Client: The target is a DUF4376 domain-containing protein from Methylomonas.

Target sequence: MGFYIDGSGLYYEGDRIDPSDIEVEQRPSSAFIYVDGSWVADLSALKSKKLASLKALLQSAIVVGIESEALGSPHAYPTALTDQANLNGLVTETLLPGAAAEFKFWCADSAGNWLRRAHTAEQIRQVGIDVATHIKAQQSHYEALLISVENAEDVDSVAAVVW

Starting binder: KRLTFFELARLLRKGKPPSPDQDPDDVLLLLMAKWQEKQEQNRQAANDPARRRELTREFMEAAEEILRQ

The two are predicted to dock like this:
């Protein structure tokens, strides 16, 4: 029911374990340390937490899918890791001797209908380019945000860095 | 016209902005997760328009719940 710091300095929540444990306000996050009766932000810990959050966002942003006009009109293409692996295999095949005349890959048309649709070698390579462009754009955005976190000099500046 | 995830997320947050208490990146991460679920379910649903509309409704309900937090 309460919030405490034990004799070794360890924070815990619940029932008081030792009568000598110090009752404190709830810790704002793991990035705070208790100093002289108050919670104080650890700027280095806040930066580390922000970087971890940004990395999770990068990984998620890569896999949300893209739109490509490789088939002559807008289609939605999946970009999950398995979709990327399948696409890369098809693109690689277009570069080898004896490549097939068509390459089937999942996409949705403007009406939202998902099918494994036939692509020419040029079309599947264009999808590959569009996926790579998306991934590079997300990675560049992440890198810009990492620089902003690195340059932040206070808690508010770290908190202001958002995806 | 079919919206990308980022276009849809922008419209949802404009219509119901996150509270000052919400970390906008936590909201975005949760929305991305729900979007991924919807895309996979759409692909598995064999192009059933009624099921697709249901999945869209379910996503919008989940997104509104995320934004209410």
């Amino acid at each position: 029911m309460g919030f405490y710091i034990d004799g070794s300095g360890l924070y815990y929540e619940g029932d008081r374990i030792d009568p000598s444990d110090i009752e404190v306000e709830q810790r704002p996050s793991s990035a705070f340390i208790y100093v002289d009766g108050s919670w104080v932000a650890d700027l280095s810990a806040l930066k580390s937490k922000k970087l971890a959050s940004l990395k999770a966002l990068l990984q998620s942003a890569i896999v949300v899918g893209i739109e490509s006009e490789a088939l002559g009109s807008p289609h939605a293409y999946p970009t999950a890791l398995t979709d990327q692996a399948n696409l890369n295999g098809l693109v690689t095949e277009t570069l080898l001797p004896g490549a097939a005349a068509e390459f089937k890959f999942w996409c949705a048309d403007s009406a939202g209908n998902w099918l494994r649709r036939a692509h020419t070698a040029e079309q599947i390579r264009q999808v590959g380019i569009d996926v790579a462009t998306h991934i590079k754009a997300q990675q560049s955005h992440y890198e810009a945000l990492l620089i902003s976190v690195e340059n932040a000099e206070d808690v508010d500046s770290v908190a202001a860095v958002v995806w | 016209k079919r919206l990308t995830f980022f276009e849809l997320a922008r419209l949802l947050r404009k219509g119901k902005p996150p509270s000052p208490d919400q970390d906008p990146d936590d909201v975005l991460l949760l929305l991305m997760a729900k979007w991924q679920e919807k895309q996979e379910q759409n692909r598995q649903a064999a192009n059933d328009p009624a099921r697709r509309r249901e999945l869209t409704r379910e996503f919008m309900e989940a997104a509104e719940e995320i934004l209410r937090q």

Consultant: Every structure and binding effect discussed here is predicted by computer, not measured in a laboratory.

Client: What happens with F5R and L28R in the binder?

Consultant: Computed binding goes down sharply, and no reliable complex is predicted. F5 normally rests on target V64, and L28 on target L57 and W163. These nonpolar surfaces probably accommodate charged arginines poorly.

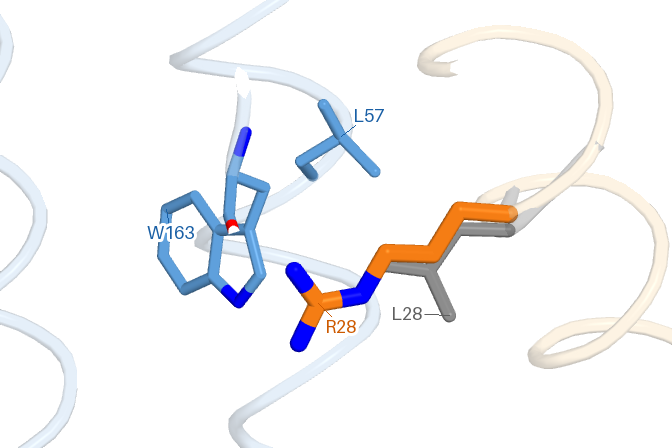
L28R is overlaid on the earlier pose near L57 and W163, with the old side chain gray, the new one orange and target residues blue. Each close-up shows one of several predicted models, with close polar atoms joined by dashes; the discussion ignores those that don't recur across predictions.

Client: How about L28Y with R43Q?

Consultant: Computed binding falls a long way, leaving no trustworthy pose. Binder R43 lies against target P78, W106 and W114 and forms a salt bridge with D83. Glutamine lacks that charge, while tyrosine may crowd L28's site.

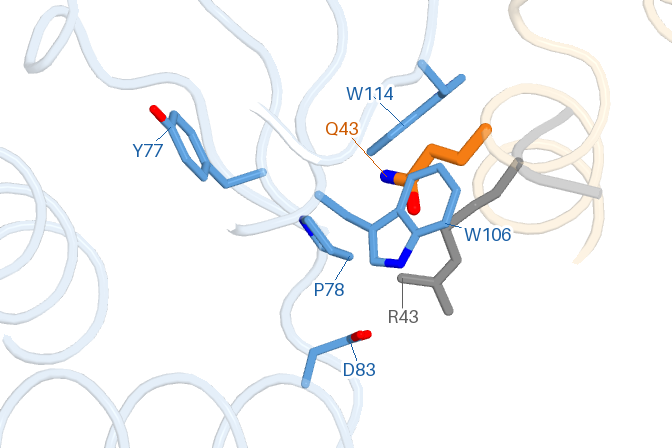
R43Q is overlaid on the earlier pose near target P78, D83, W106 and W114.

Client: And D25E with R43L?

Consultant: That candidate takes computed binding far down, with placement uncertain. Binder D25 touches target L57, V162 and W163 and hydrogen-bonds to W163's backbone. Glutamate may overreach, and leucine at 43 cannot pair with target D83.

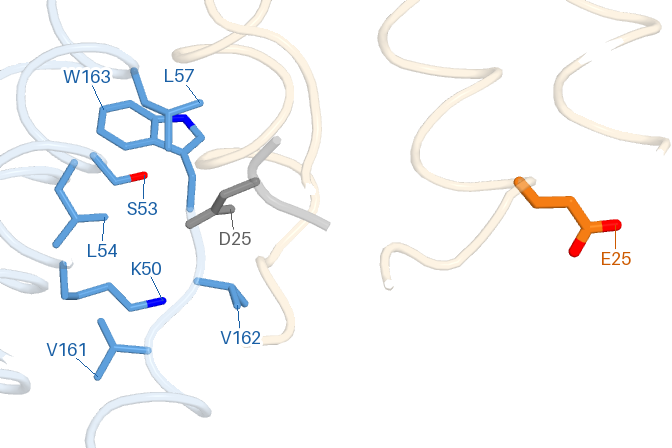
D25E is overlaid on the earlier pose near target L57, V162 and W163.

Client: What do R43E and R52N do?

Consultant: Computed binding drops steeply, and no dependable pose emerges. Glutamate would bring negative charge toward target D83. Binder R52, in the third helix, hydrogen-bonds to target N113 and the A111 backbone, which asparagine may be too short to reach.

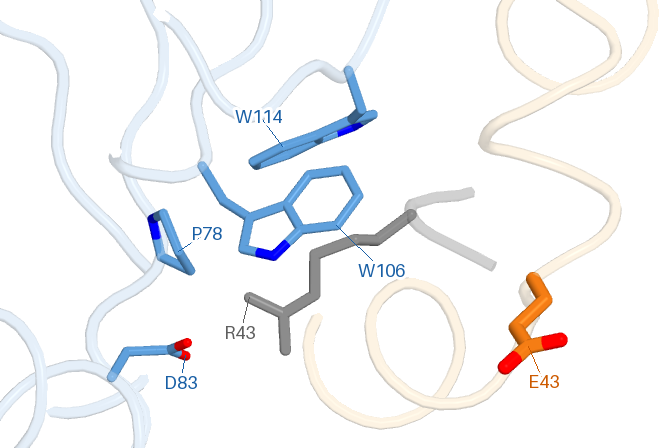
R43E is overlaid on the earlier pose near target D83, W106 and W114.

Client: Suppose we take L28V and N47L.

Consultant: There is a large fall in computed binding, without a convincing complex. Valine may underfill L28's site. The binder's loop residue N47 touches target N113 and W114 and hydrogen-bonds to W114's backbone, something a leucine side chain cannot do.

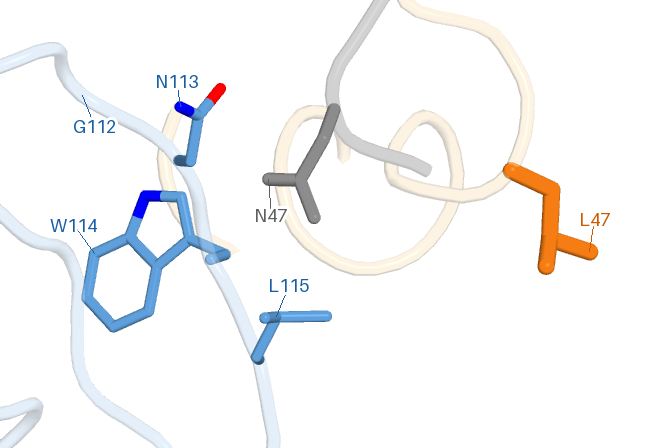
N47L is overlaid on the earlier pose near target N113 and W114.

Client: What about Q36V and N42A?

Consultant: Computed binding goes up substantially, making this the current lead. In the binder's second helix, Q36 touches target V63 and hydrogen-bonds to its backbone; valine trades that bond for nonpolar contact with both V63 and V64. Position 42 only grazes target W114 either way, though alanine favors helices. Binder A46 also settles against W114 and R52 against target N113, while N47 loses its contacts. Either substitution could be responsible.

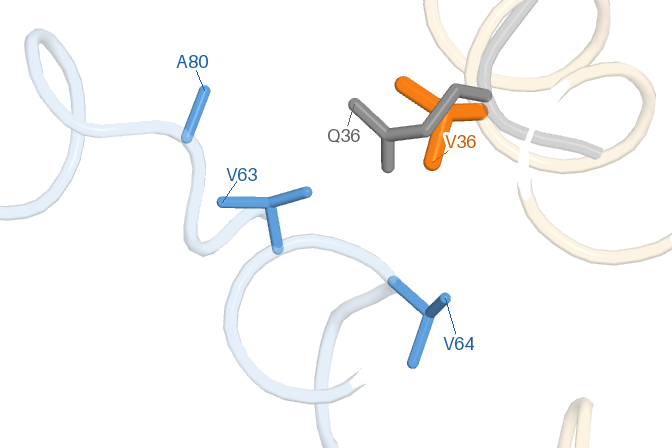
Q36V is shown beside target V63 and V64.

Client: From there, A42N and N47H?

Consultant: Computed binding goes down heavily, and the pose becomes unreliable. In the current lead, A42 hardly meets the target and N47 has no stable contact, so the contacts offer little explanation.

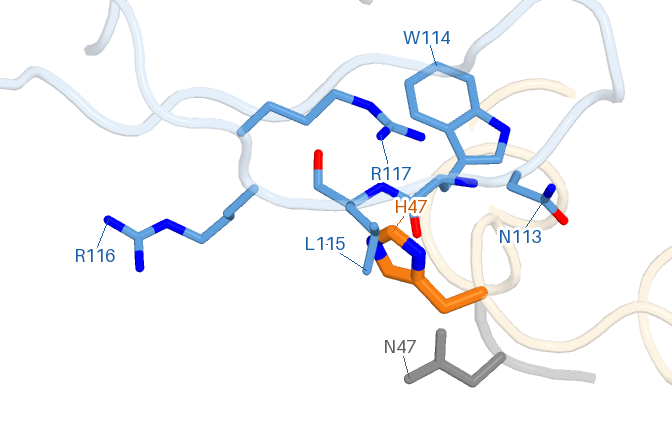
N47H is overlaid on the earlier pose near target N113, W114 and L115.

Client: How do R2H and R43V fare?

Consultant: Down goes computed binding, by a wide margin and with no credible pose. The binder's loop residue R2 rests on target A76. Histidine shortens that side chain, while valine at 43 can supply neither arginine's reach nor its salt bridge.

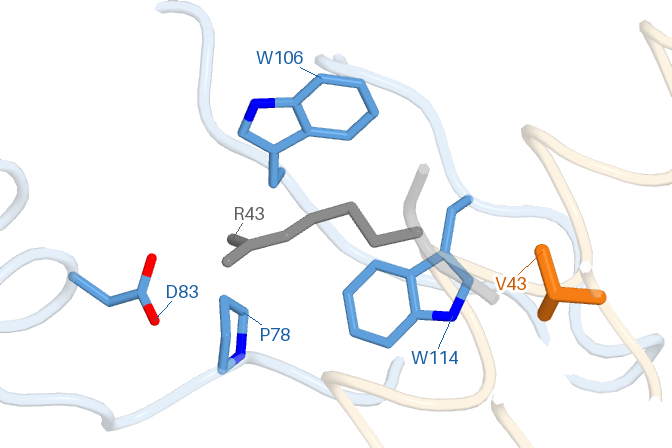
R43V is overlaid on the earlier pose near target P78, D83, W106 and W114.

Client: What comes of K16R and D25N?

Consultant: Computed binding goes up, and both enter the current lead. Binder position 16 has no lasting target contact before or after. N25 stops packing against target W163 but keeps the bond to its backbone and adds one to the V161 backbone. Unlike aspartate, asparagine's side chain can donate hydrogen bonds, which plausibly helps, although K16R may contribute.

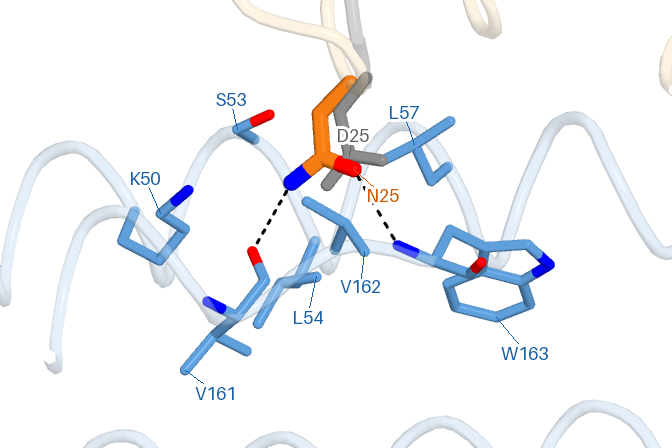
D25N is shown beside target L57, V161, V162 and W163.

Client: And L8F with Q39E?

Consultant: Computed binding rises, so this becomes the current lead. Binder position 8 still makes no consistent contact, and 39 still only brushes target W114. Elsewhere, binder R2 gains a backbone-to-backbone hydrogen bond with target S110, while R52 stops packing against target N113. The substituted residues' own contacts do not explain the gain.

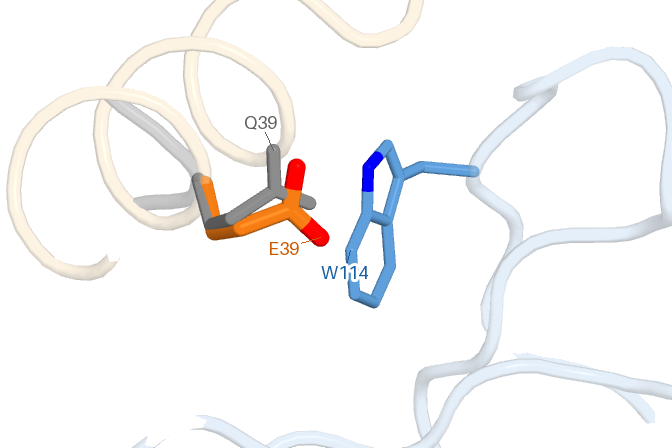
Q39E is shown beside target W114.

Client: What about R2N and V36I?

Consultant: Computed binding goes down. Binder N2 keeps the target S110 contacts and adds a bond to D109's backbone, but leaves A76. Binder I36 reaches target S60 as well as V63 and V64. New contacts do not guarantee a gain; losing A76 or crowding position 36 might outweigh them.

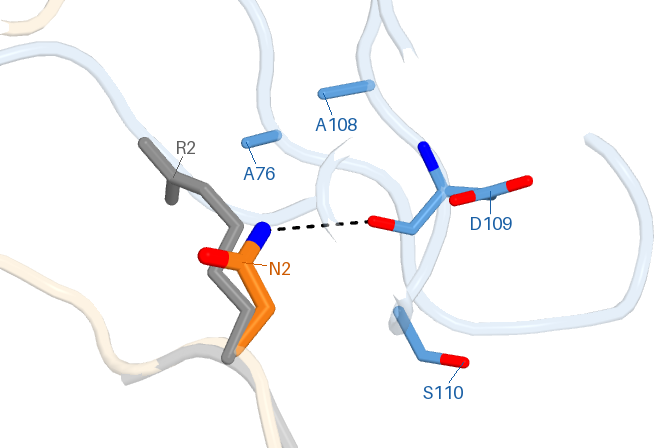
R2N is shown beside target A76, D109 and S110.

Client: How does F6R with M32Q compare?

Consultant: It sends computed binding far down. Binder F6 covers target A61 and V64, whereas arginine finds no steady contact. Binder M32 spans target L57, S60, A61 and V64; glutamine hydrogen-bonds to S60 but loses L57 and A61. That bond seems poor compensation for the lost nonpolar packing.

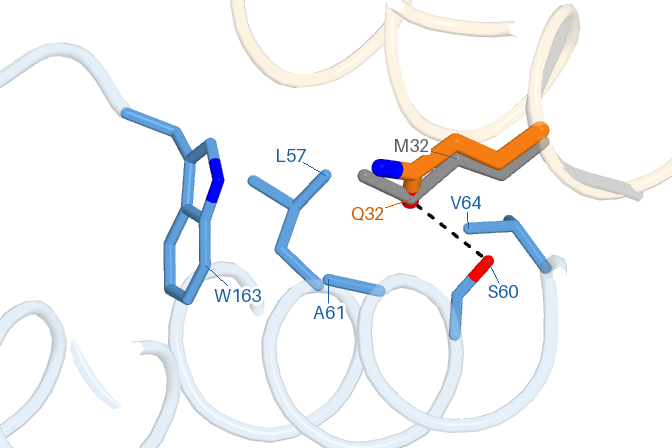
M32Q is shown beside target L57, S60, A61 and V64.

Client: And F6M with R43H?

Consultant: Computed binding declines steeply. Although nonpolar, methionine also loses F6's hold on target A61 and V64, suggesting that the ring's shape matters. Binder H43 retains target W106 and W114 but gives up P78 and the D83 salt bridge.

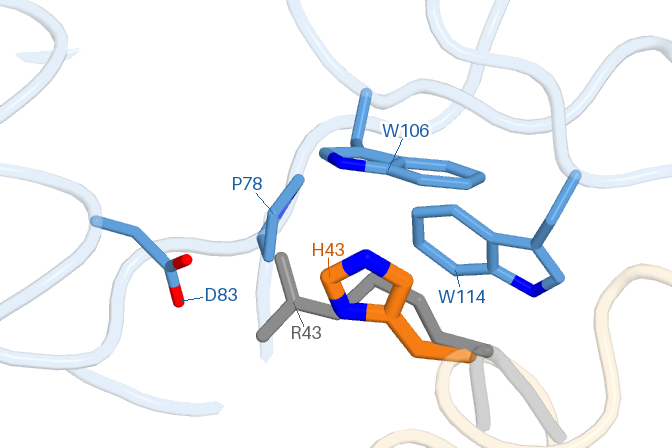
R43H is shown beside target P78, D83, W106 and W114.

Client: What happens with F5Y and E39Q?

Consultant: Computed binding goes down markedly. The binder shifts: Y5 lacks F5's contact with target V64, F6 also leaves V64, M32 leaves target L57, and R2 loses its bond to target S110. Position 39 still just skims target W114. Tyrosine's hydroxyl may be awkward in the nonpolar patch.

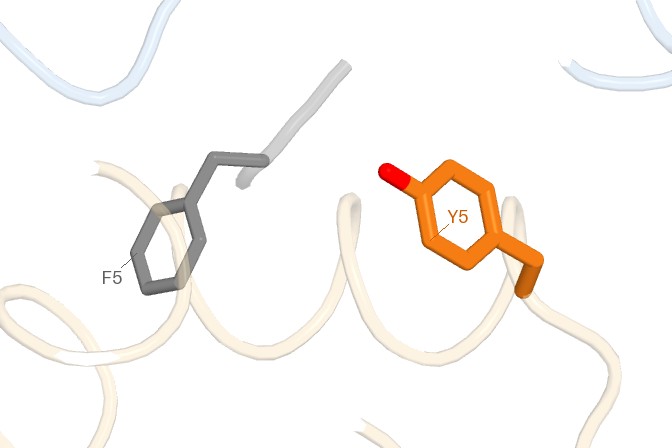
F5Y is shown with the old binder overlaid on the new pose and no target residue near enough to draw.

Client: How about L28F and A42I?

Consultant: The drop in computed binding is large, and no pose is dependable. Phenylalanine may fit target L57 and W163 less well than leucine. Isoleucine adds bulk at a position that scarcely meets target W114, and its branching suits a helix less than alanine does.

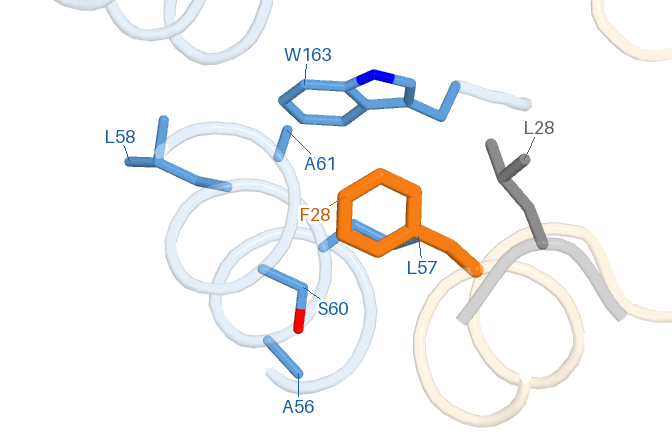
L28F is overlaid on the earlier pose near target L57 and W163.

Client: What of D26F with E39Q?

Consultant: Computed binding decreases. Binder D26 grazes target S53, while phenylalanine has no regular contact. Q39 now packs against target W114, so the contacts give no clear reason. This milder decline hints that F5Y contributes to the large drop in the other E39Q candidate.

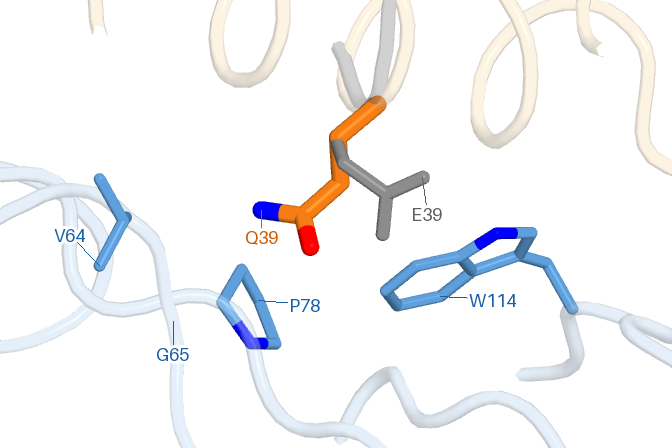
E39Q is shown beside target V64, P78 and W114.

Client: And N25W with R43Y?

Consultant: Computed binding plunges, with no reliable placement. Bulky tryptophan probably cannot reproduce N25's bonds to the target V161 and W163 backbones. Tyrosine might lie against the target's tryptophans, but offers D83 no positive charge.

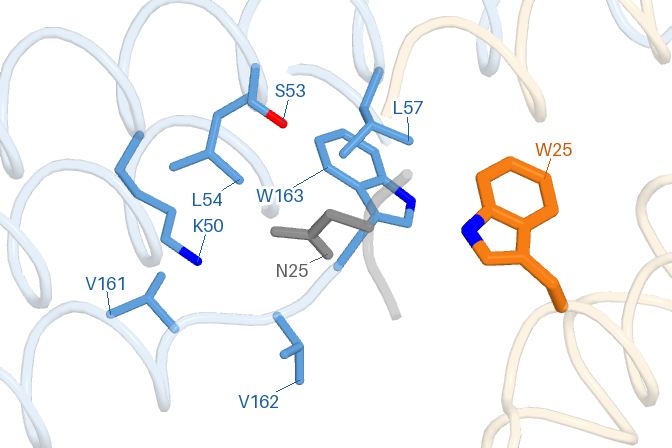
N25W is overlaid on the earlier pose near target V161, V162 and W163.

Client: What do E39K and A46V give?

Consultant: They take computed binding down a long way. Position 39 reverses charge but remains marginal to target W114. Binder A46 fits against target W106 and W114, whereas valine keeps only W106, perhaps because space is tight. Binder R2 also swaps its target S110 bond for one to D109's backbone, and R52 regains packing on target N113.

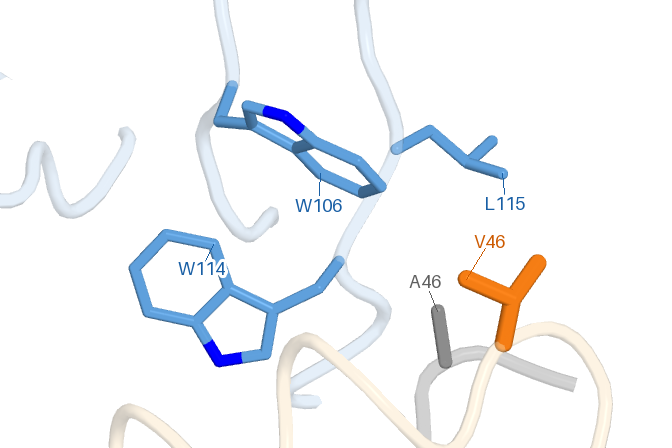
A46V is shown beside target W106 and W114.

Client: And R2E with F5V?

Consultant: Computed binding goes down greatly. Glutamate loses R2's packing on target A76 and S110 and the backbone bond, merely brushing E67, S110 and G112; E67 may repel it. Binder V5 still touches target V64, but with a smaller side chain.

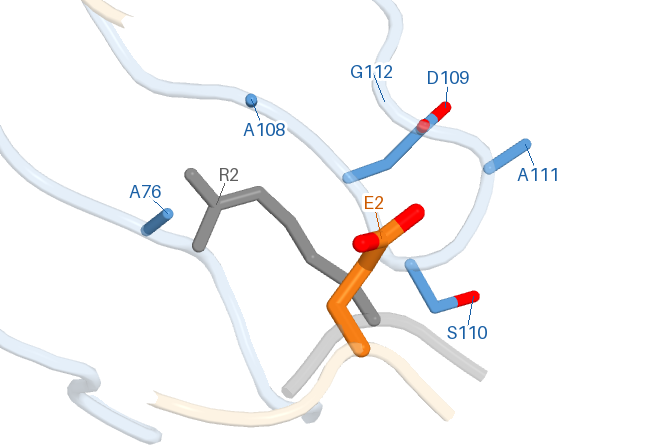
R2E is shown beside target A76, D109, S110 and G112.

Client: Which design comes out best overall?

Consultant: The one carrying L8F, K16R, D25N, Q36V, Q39E and N42A. Its computed binding is far above the start's, and its interface is predicted with confidence.

Final binder: KRLTFFEFARLLRKGRPPSPDQDPNDVLLLLMAKWVEKEEQARQAANDPARRRELTREFMEAAEEILRQ

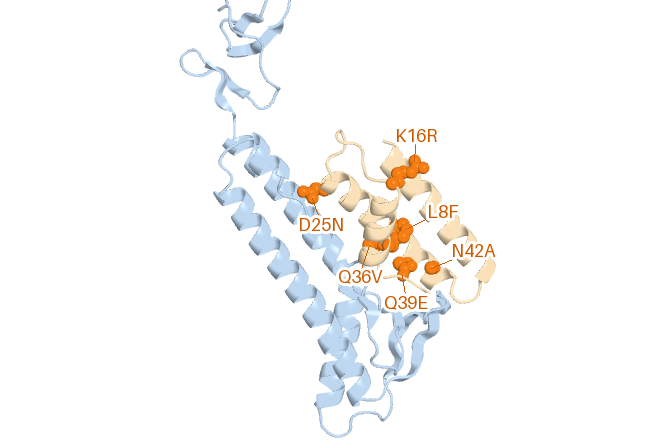
The final complex shows the target in pale blue, the binder in pale orange and the changed side chains as orange spheres.

Client: So what does this target want from a binder?

Consultant: The predictions favor well-fitted nonpolar side chains along target L57, A61, V63 and V64: binder F5, F6, L28, M32 and V36, joined by L29 and W35. At one end, they favor a compact hydrogen-bond donor, N25, facing the target V161 and W163 backbones. At the other, they favor long, positive R43 pairing with target D83, and small A46 against W106 and W114. Binder R2 and R52 add hydrogen bonds around target S110 to N113.

They disfavor polar or charged groups in the nonpolar patch, reshaping binder L28, replacing R43, and extra bulk at 25, 42 or 46. Because the substitutions come in pairs, each single-position preference remains an inference.